# Designing a minibinder against a Bacteroidales VWFA domain-containing protein

The target is a VWFA domain-containing protein from Bacteroidales.

Target sequence: MHLILMIDTSGSMQGQKIGSVNDAMENLIADLSAYSGNGDEVFIAVEFFSRNVKWMDDNFIWINSFEWKEPICTGMTSLGKACLSLAEFINSMKDKEVRIVLLSDGCPTDDYDEGISMLETIPGFISSNRYAIAIGNDADMPSLVKFTADQDKVFQVTDLDNLLAAIKMAAIPKDALPETMSTPQADVNTEDDEWA

Starting binder: GLEKQMRQIHEIVRVAGAQFELTFLGPDEVVLRPDKGKVYVFNSDELEMLIRFLEEQLPKLSPKERRRTKEFIEWLKEGLRRLRARQ

Here is the predicted structure of the unmutated complex.
């Protein structure tokens, strides 16, 4: 499995938000390392975006060798630039199936439409499994839904204590891990609904 | 703390008409998520607290809301049973 994390490191992320991300990443790496090793190797790449874009490493790193390095949070939210850089990264990794998790607490401050339109032309992005985590109440939900192309793959986290669980749901393949149960679908028969 | 937990419970009651998904992430960890909604995390004790709170609200609800809330309670009780069985 090839996992890409796109992490908003803008100034609004400073403090409790990035602290929670740092803690979540340490736990996620442990879980992914346990998942890796039974013939399903896990590789990770991390992109930080604020005013500019920075990758932790120039390539995918085997999860058992990966070391989380805490970012500095400052500046703006250049999600458009992050998308352009992601397009270049995915194109250089031809024929890899990728899972992408986008973490953001705010709104793009640059030309996101240009960036996401470029990504939508990239076969590796089109075929990717994409999730987004909206941190707090100020994240731009329409931008995140556009990134995932599926509103059910955008998880909102307003209590930072719940961030790790959201990241696990996004980063760990569903067929490998969690049992899920859904409420029964609402019946369309309204004969039982009485006016009281 | 408890104040945060009670706020989460009140938010869940306000959207009780929505569809929900329960995902078992660990031995004593479930994620309760309404469609298009927030991620709420419970252990078995906290899930039991949610159930008990909902049961206490039943007499205060309209007949239609009470019926839907009872169905939701039974679904949550099955989730709690499965969570405890994993331990």
């Amino acid at each position: 499995m090839h996992l890409i994390l796109m992490i908003d490191t803008s100034g609004s992320m400073q403090g409790q938000k990035i602290g929670s991300v740092n803690d979540a990443m340490e736990n996620l790496i442990a879980d992914l390392s346990a998942y890796s090793g039974n013939g399903d190797e896990v590789f990770i790449a991390v992109e930080f975006f604020s005013r500019n874009v920075k990758w932790m490493d120039d390539n995918f790193i085997w999860i058992n060798s990966f070391e989380w390095k805490e970012p500095i949070c400052t500046g703006m939210t250049s999600l458009g630039k992050a998308c352009l850089s992601l397009a270049e990264f995915i194109n250089s990794m031809k024929d890899k199936e990728v899972r992408i998790v986008l973490l953001s607490d705010g709104c793009p401050t640059d030309d996101y439409d240009e960036g996401i339109s470029m990504l939508e032309t990239i076969p590796g992005f089109i075929s990717s499994n994409r999730y987004a985590i909206a941190i707090g109440n100020d994240a731009d939900m329409p931008s995140l839904v556009k990134f995932t192309a599926d509103q059910d793959k955008v998880f909102q986290v307003t209590d930072l204590d719940n961030l790790l669980a959201a990241i696990k749901m996004a980063a760990i393949p569903k067929d490998a891990l969690p049992e899920t149960m859904s409420t029964p679908q609402a019946d369309v028969n309204t004969e039982d609904d009485e006016w009281a | 703390g408890l104040e945060k937990q009670m706020r989460q419970i009140h938010e869940i009651v306000r959207v009780a008409g929505a569809q929900f998904e329960l995902t078992f992430l660990g031995p004593d960890e479930v994620v309760l998520r309404p469609d298009k909604g927030k991620v709420y995390v419970f252990n078995s004790d906290e899930l039991e607290m949610l159930i008990r709170f909902l049961e206490e609200q039943l007499p205060k609800l309209s007949p239609k809301e009470r019926r839907r809330t009872k169905e939701f309670i039974e679904w949550l009780k099955e989730g709690l049973r499965r969570l405890r069985a994993r331990q």

All structures and binding effects described here are predicted by computer, not measured in a laboratory.

## The target surface around F155 and M169

Problem: Binder V31 rests against target M169, and binder K36 against target Q151. What happens with V to S at position 31 and K to L at position 36?

Solution: Predicted binding is weaker, and the starting design stays. The model cannot place this variant reliably, so its contacts are unknown. A small, polar serine may cover methionine poorly, though either substitution could be responsible.

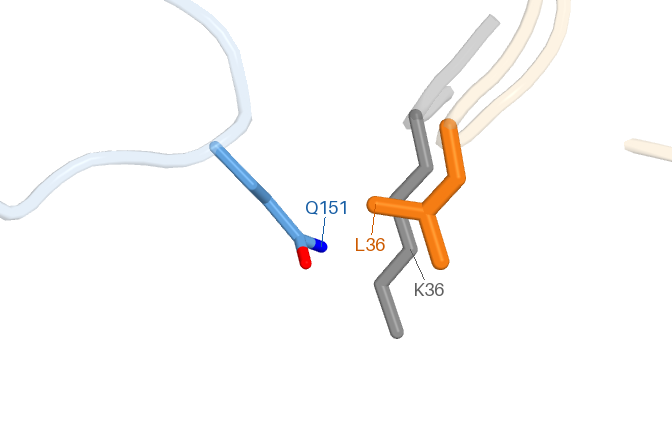
K to L at binder position 36 beside target Q151, with the old side chain gray, the new one orange and target residues blue. The close-ups each come from a single predicted structure, whose polar contacts are dashed; the description keeps to bonds found in a majority of the models.

Problem: Binder Q8 hydrogen-bonds to target N162, while binder R33 bonds to the backbone of target D152 and V154 and lies against F155. How does Q to D at position 8 fare with R to K at position 33?

Solution: Computed binding goes down, and neither is kept. No dependable structure emerges. Both new side chains are shorter and may fall short of the old partners.

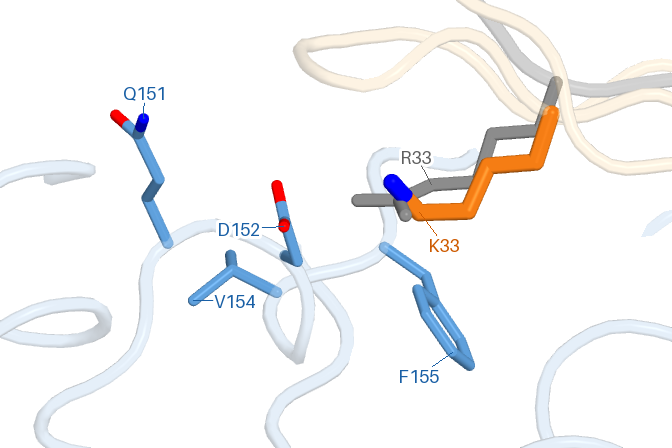
R to K at binder position 33, with target Q151, D152, V154 and F155.

Problem: Binder T23 and L25 both touch target M169 and P178, and L25 also reaches target A165. What follows from T to F at position 23 and L to I at position 25?

Solution: The variant is much less likely to bind, by the model, and is dropped. Its position on the target is uncertain. A bulky ring and a side chain branching nearer the backbone could each disturb the fit around M169.

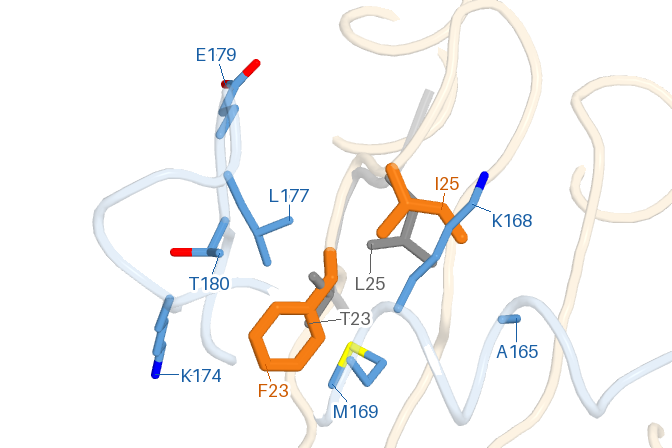
T to F at binder position 23 and L to I at 25, near target A165, M169 and L177.

Problem: Binder V39 touches target F155, pairs with the Q156 backbone and bonds through its own backbone to target N162. Binder P63 has no lasting contact. What do V to I at position 39 and P to K at position 63 do?

Solution: Predicted binding is about the same, so the starting design remains. I39 adds contact with target V157, N162 and A166 but loses the N162 hydrogen bond, while K63 stays clear. There seems to be room for isoleucine, without an evident benefit.

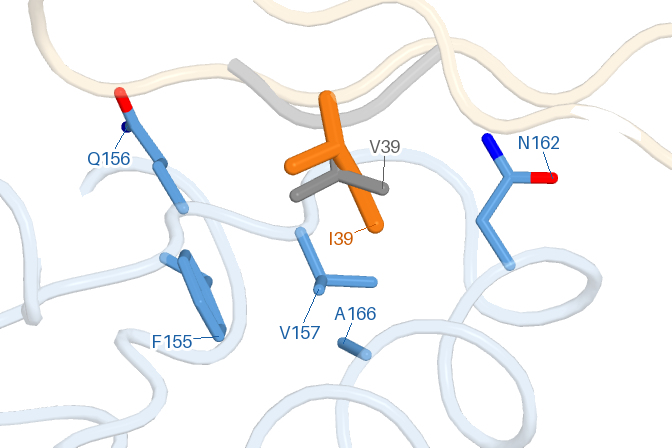
V to I at binder position 39, among target F155, V157, N162 and A166.

## The target's Q151 to Q156 stretch and its T183 loop

Problem: Binder Q19 hydrogen-bonds to target T183, binder G37 grazes target Q156, and binder V41 leans on target N162. What comes of Q to R at position 19, G to N at position 37 and V to A at position 41?

Solution: Computed binding goes up, making this the best design so far. N37 bonds to the backbone of target Q151 and V154 and pairs with Q156. A41 makes a backbone bond to target N162, whose helix 1 partner in the binder switches from Q8 to Q5. R19 only brushes the target. The new backbone bonds plausibly help, but no substitution can be credited alone.

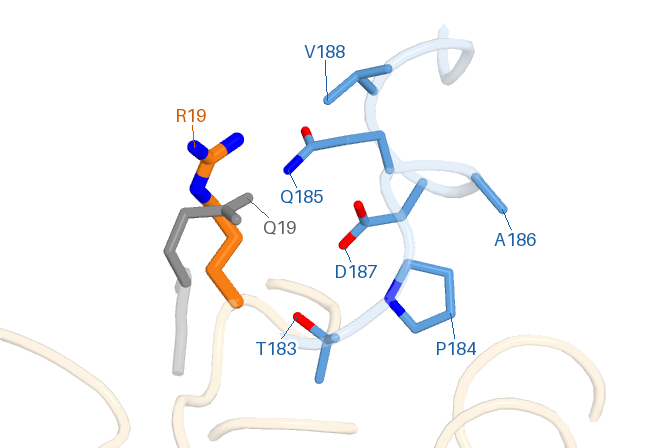
Q to R at binder position 19, beside target T183, Q185 and D187.

Problem: The backbone of binder G1 bonds to target D159, binder L25 lies against target A165 and K168, and binder R67 has no regular partner. What about G to I at position 1, L to R at position 25 and R to D at position 67?

Solution: Predicted binding is much weaker, and all are discarded. The model finds no trustworthy arrangement. One possible cause is that arginine brings positive charge to a largely nonpolar patch beside target K168.

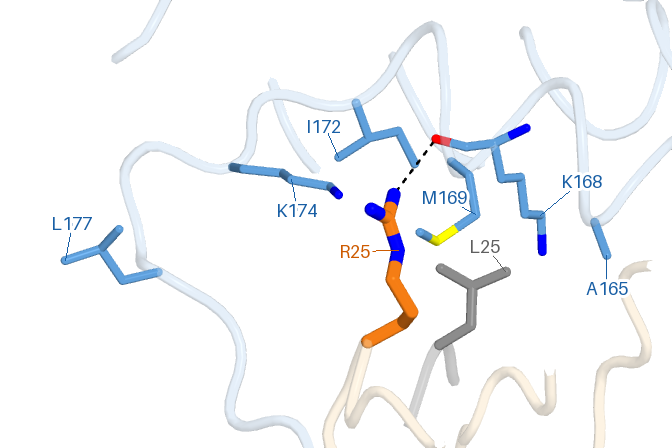
L to R at binder position 25, near target A165, K168 and M169.

Problem: Binder F20 pairs with and touches target T183, binder E29 forms a salt bridge with target K168, and binder K36 touches target D152. How do F to L at position 20, E to R at position 29 and K to S at position 36 perform?

Solution: This set is predicted to weaken binding and is not kept. L20 retains the backbone pairing and S36 hydrogen-bonds to target D152, but R29 loses touch with the target. Reversing the charge opposite K168 is a likely cost.

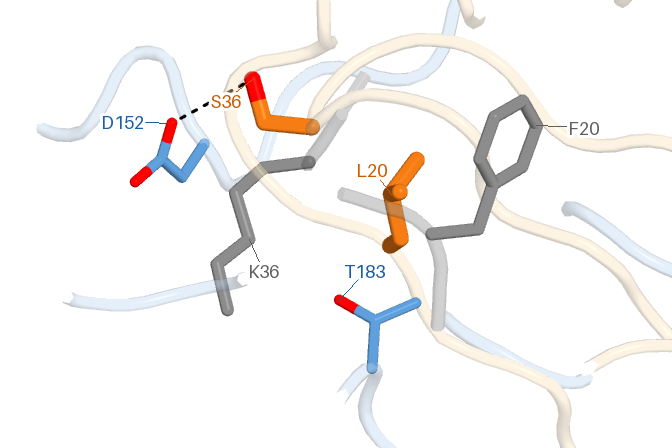
F to L at binder position 20 and K to S at 36, with target T183 and D152.

Problem: Binder R33 now lies against target F155 and M169, while binder P34 has no consistent contact. What is the effect of R to L at position 33 and P to D at position 34?

Solution: The variant is more likely to bind, by the model, and becomes the best design so far. L33 touches target F155, and D34 stays off the target. Binder N37 now meets F155 and bonds to the backbone of target D152 instead of Q151, and binder K38 bonds to target T158. Leucine may suit the aromatic surface, or replacing proline may let the strand settle.

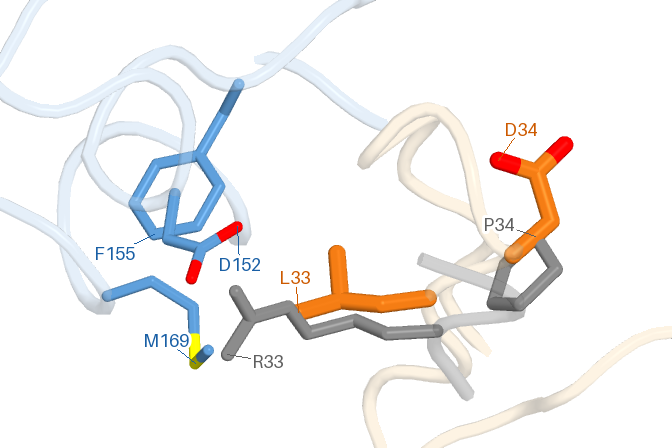
R to L at binder position 33 and P to D at 34, with target D152, F155 and M169.

## Contacts with target M181 and N162

Problem: Binder L22 pairs with the backbone of target M181, binder V31 touches target M169, and binder R82 touches M181 and forms a salt bridge with target E179. What results from L to Y at position 22, V to L at position 31 and R to F at position 82?

Solution: Computed binding falls sharply, so the variant is dropped. Y22 touches target T183, and the backbone pairings at binder positions 22 and 24 disappear. F82 keeps M181 but cannot form the salt bridge, while L31 adds target A165. Larger side chains may be prying the paired strands apart.

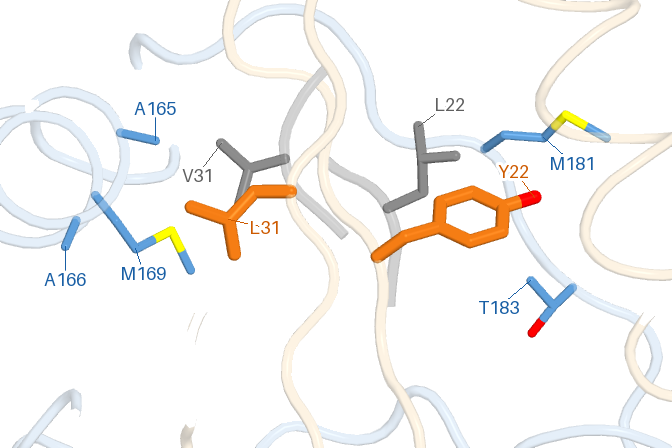
L to Y at binder position 22 and V to L at 31, with target A165, M169, M181 and T183.

Problem: Binder N37 bonds to the backbone of target D152, V154 and Q156 and touches F155. The backbone of binder A41 bonds to target N162. What if N to G at position 37 and A to V at position 41 restore the starting residues?

Solution: Predicted binding is weaker, so N37 and A41 stay. G37 holds only the Q156 pairing. V41 touches target N162 without the hydrogen bond, and binder Q5 loses its bond there too. Since R19 is still present, the result supports a role for this pair without separating its members.

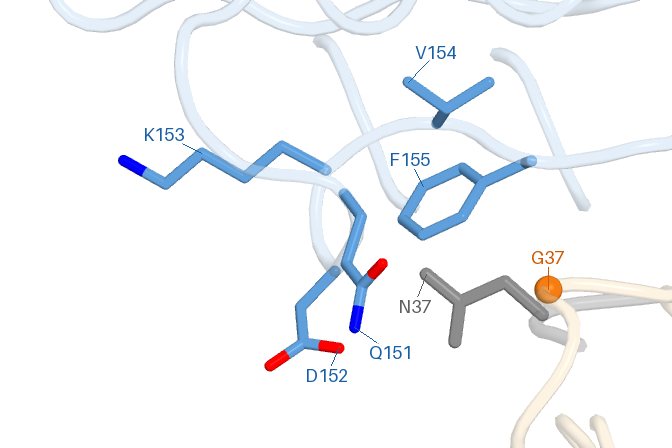
N to G at binder position 37, beside target Q151 through F155.

Problem: Binder Q5 touches target D159 and bonds to N162, binder N37 bonds to the target backbone at D152 and V154, and binder F72 touches target T183. How do Q to N at position 5, N to F at position 37 and F to I at position 72 compare?

Solution: By the model, this variant is less likely to bind, and it is set aside. The shorter N5 hardly reaches its partners, while I72 retains T183. F37 lies against target D152 and F155, but its ring cannot replace asparagine's hydrogen bonds. The lost polar contacts probably outweigh new ones from binder R68 to target P184 and A186.

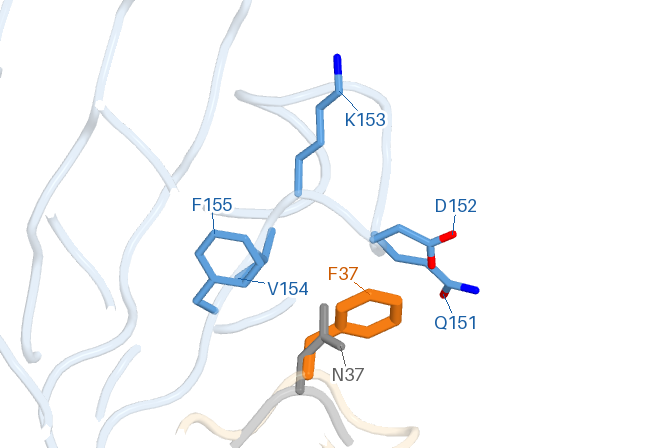
N to F at binder position 37, with target D152, V154 and F155.

Problem: Binder A41 bonds to target N162, binder E78 touches target M181, and binder R86 has no stable contact. What happens with A to L at position 41, E to K at position 78 and R to P at position 86?

Solution: Predicted binding is far weaker, and none is retained. L41 keeps the bond and adds target A165, K78 only skims M181, and P86 remains off the target. These contacts do not explain so large a drop. The charge reversal or the proline might unsettle the binder's last helix.

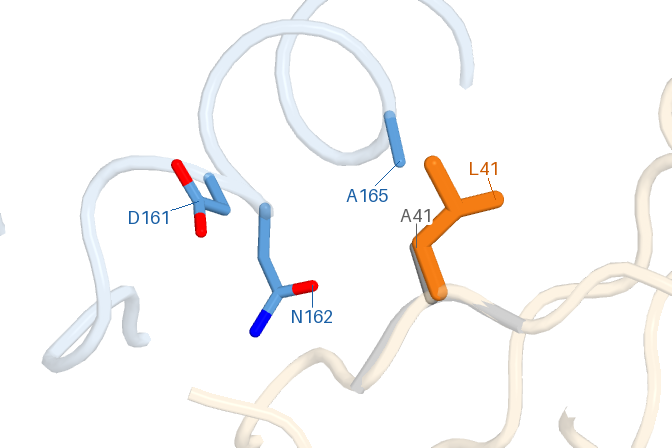
A to L at binder position 41, near target D161, N162 and A165.

Problem: Binder F24 pairs with target E179 and touches E179 and M181, binder A41 bonds to target N162, and binder F72 touches target T183. What do F to Y at position 24, A to P at position 41 and F to Y at position 72 bring?

Solution: Computed binding goes down, leaving the best design so far unchanged. Both tyrosines keep the old contacts, but binder R82 loses its salt bridge with target E179. P41 touches target N162 and A165 without the hydrogen bond, probably because proline has no backbone NH to donate.

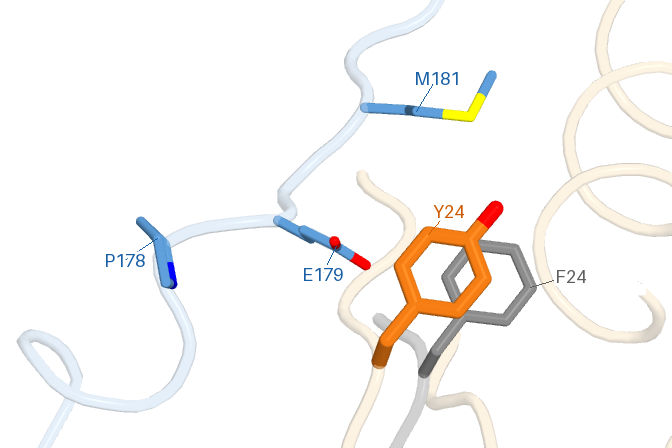
F to Y at binder position 24, with target P178, E179 and M181.

## The paired strands and the target helix at A165

Problem: Binder F24 lies against target E179 and M181, binder K38 bonds to target T158, and binder A16 and E46 have no persistent contacts. What follows from A to Y at position 16, F to L at position 24, K to Q at position 38 and E to Q at position 46?

Solution: Together they are predicted to strengthen binding, and all enter the best design so far. Q38 bonds to both the side chain and backbone of target T158 and touches Q156. L24 keeps E179 but gives up M181, which binder L22 now touches. Y16 and Q46 stay off the target. Glutamine's amide, which can both donate and accept hydrogen bonds, may contribute.

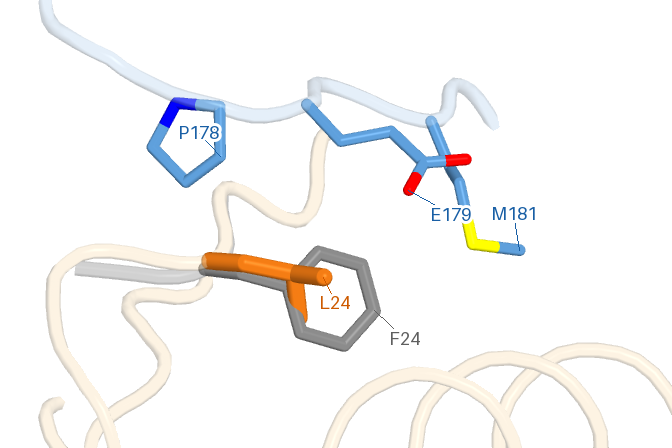
F to L at binder position 24, with target P178, E179 and M181.

Problem: Binder N37 bonds to the target backbone at D152 and V154, binder R82 meets target E179 and M181, and binder R86 now touches target P178. What about N to D at position 37, R to I at position 82 and R to I at position 86?

Solution: The variant is much less likely to bind, by the model, and is discarded. D37 loses those hydrogen bonds and puts negative charge near target D152. Neither isoleucine holds on to the target, so the E179 salt bridge goes. Repulsion and lost attraction probably add up.

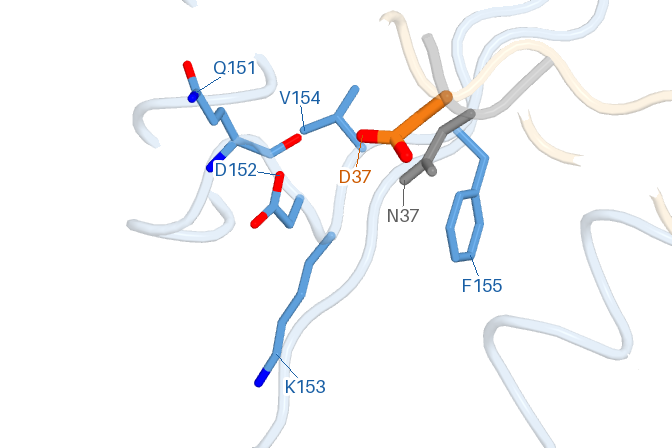
N to D at binder position 37, with target D152, V154 and F155.

Problem: Binder R19 lightly brushes target T183, Q185 and V188, while binder L22 pairs with and touches target M181. How do R to K at position 19 and L to V at position 22 fare?

Solution: Predicted binding is weaker, so neither stays. K19 rests on target Q185. V22 keeps the backbone pairing, but both it and binder E78 lose side-chain contact with M181. Valine may be too short to cover the methionine.

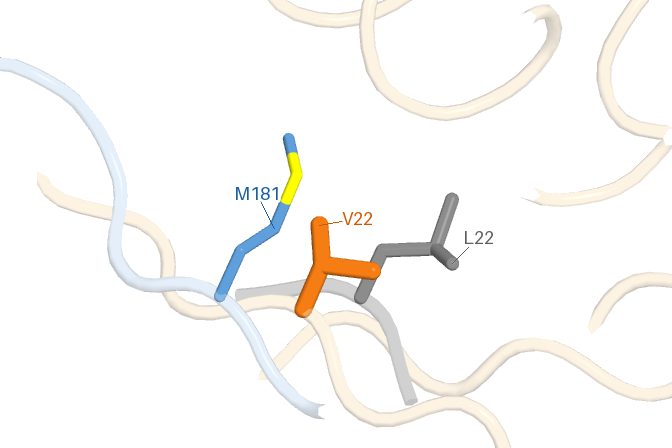
L to V at binder position 22, beside target M181.

Problem: Binder L24 pairs with and touches target E179, and binder K60 makes no lasting contact. What do L to F at position 24 and K to R at position 60 change?

Solution: Computed binding stays about level, and the best design so far stands. F24 regains target M181 but loses the E179 backbone pairing, binder L22 lets go of M181, and R60 stays clear. This suggests that leucine at position 24 was not the main source of the earlier gain.

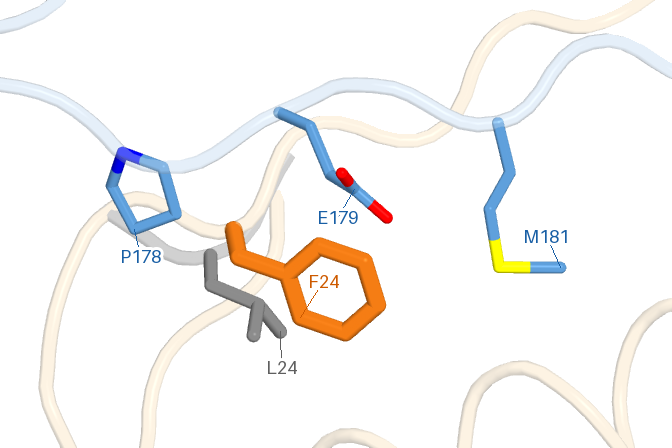
L to F at binder position 24, with target P178, E179 and M181.

Problem: Binder L25 touches target A165, K168 and M169, binder E29 forms a salt bridge with that K168, and binder A41 bonds to target N162. What results from L to I at position 25, E to A at position 29 and A to Y at position 41?

Solution: These substitutions are predicted to weaken binding and are not kept. I25 trades target K168 for L177, and A29 loses the salt bridge. Y41 keeps its bond and adds target A165. Letting go of K168 is a plausible cause, though tyrosine's bulk may also matter.

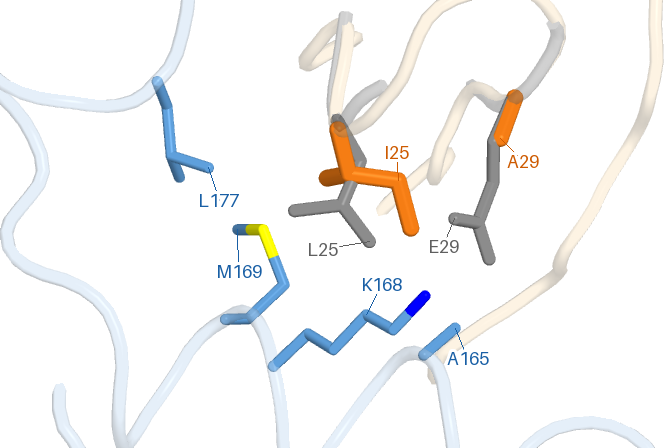
L to I at binder position 25 and E to A at 29, with target A165, K168, M169 and L177.

## What this target wants from a binder

The best design overall carries Y16, R19, L24, L33, D34, N37, Q38, A41 and Q46. Its predicted binding is much stronger than that of the starting design, and its interface is modelled with confidence.

Final binder: GLEKQMRQIHEIVRVYGARFELTLLGPDEVVLLDDKNQVYAFNSDQLEMLIRFLEEQLPKLSPKERRRTKEFIEWLKEGLRRLRARQ

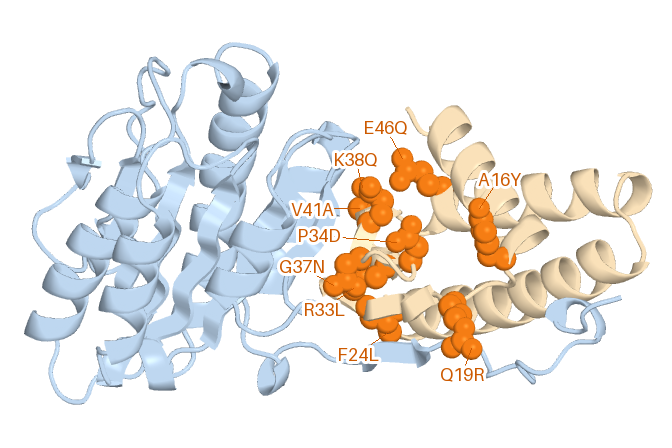
The final complex, with the target pale blue, the binder pale orange and side chains that differ from the start as orange spheres.

The predictions favor backbone pairing along two target segments: binder positions 20, 22 and 24 with target T183, M181 and E179, and binder positions 37 and 39 with target Q156. Between them, moderately sized nonpolar side chains, binder L25, V31, L33 and V39, cover target F155 and the helix bearing A165 and M169. Binder L22 and W75 lie against target M181. Positions 24 and 39 appear to tolerate phenylalanine and isoleucine, respectively.

Around this core, the model prefers neutral amides: binder N37 for the target backbone at D152 and V154, Q38 for target T158, and Q5 for target N162. A small alanine at binder position 41 also bonds to N162 through its backbone. Charges are best kept complementary, with binder E29 facing target K168 and binder R82 facing target E179.

The predictions argue against an acid near target D152, a positive charge near target K168, the loss of either salt bridge, a ring at binder position 22 or 23, valine at 22, and proline or larger side chains at 41. Every variant combines substitutions, so these preferences for single positions remain inferences.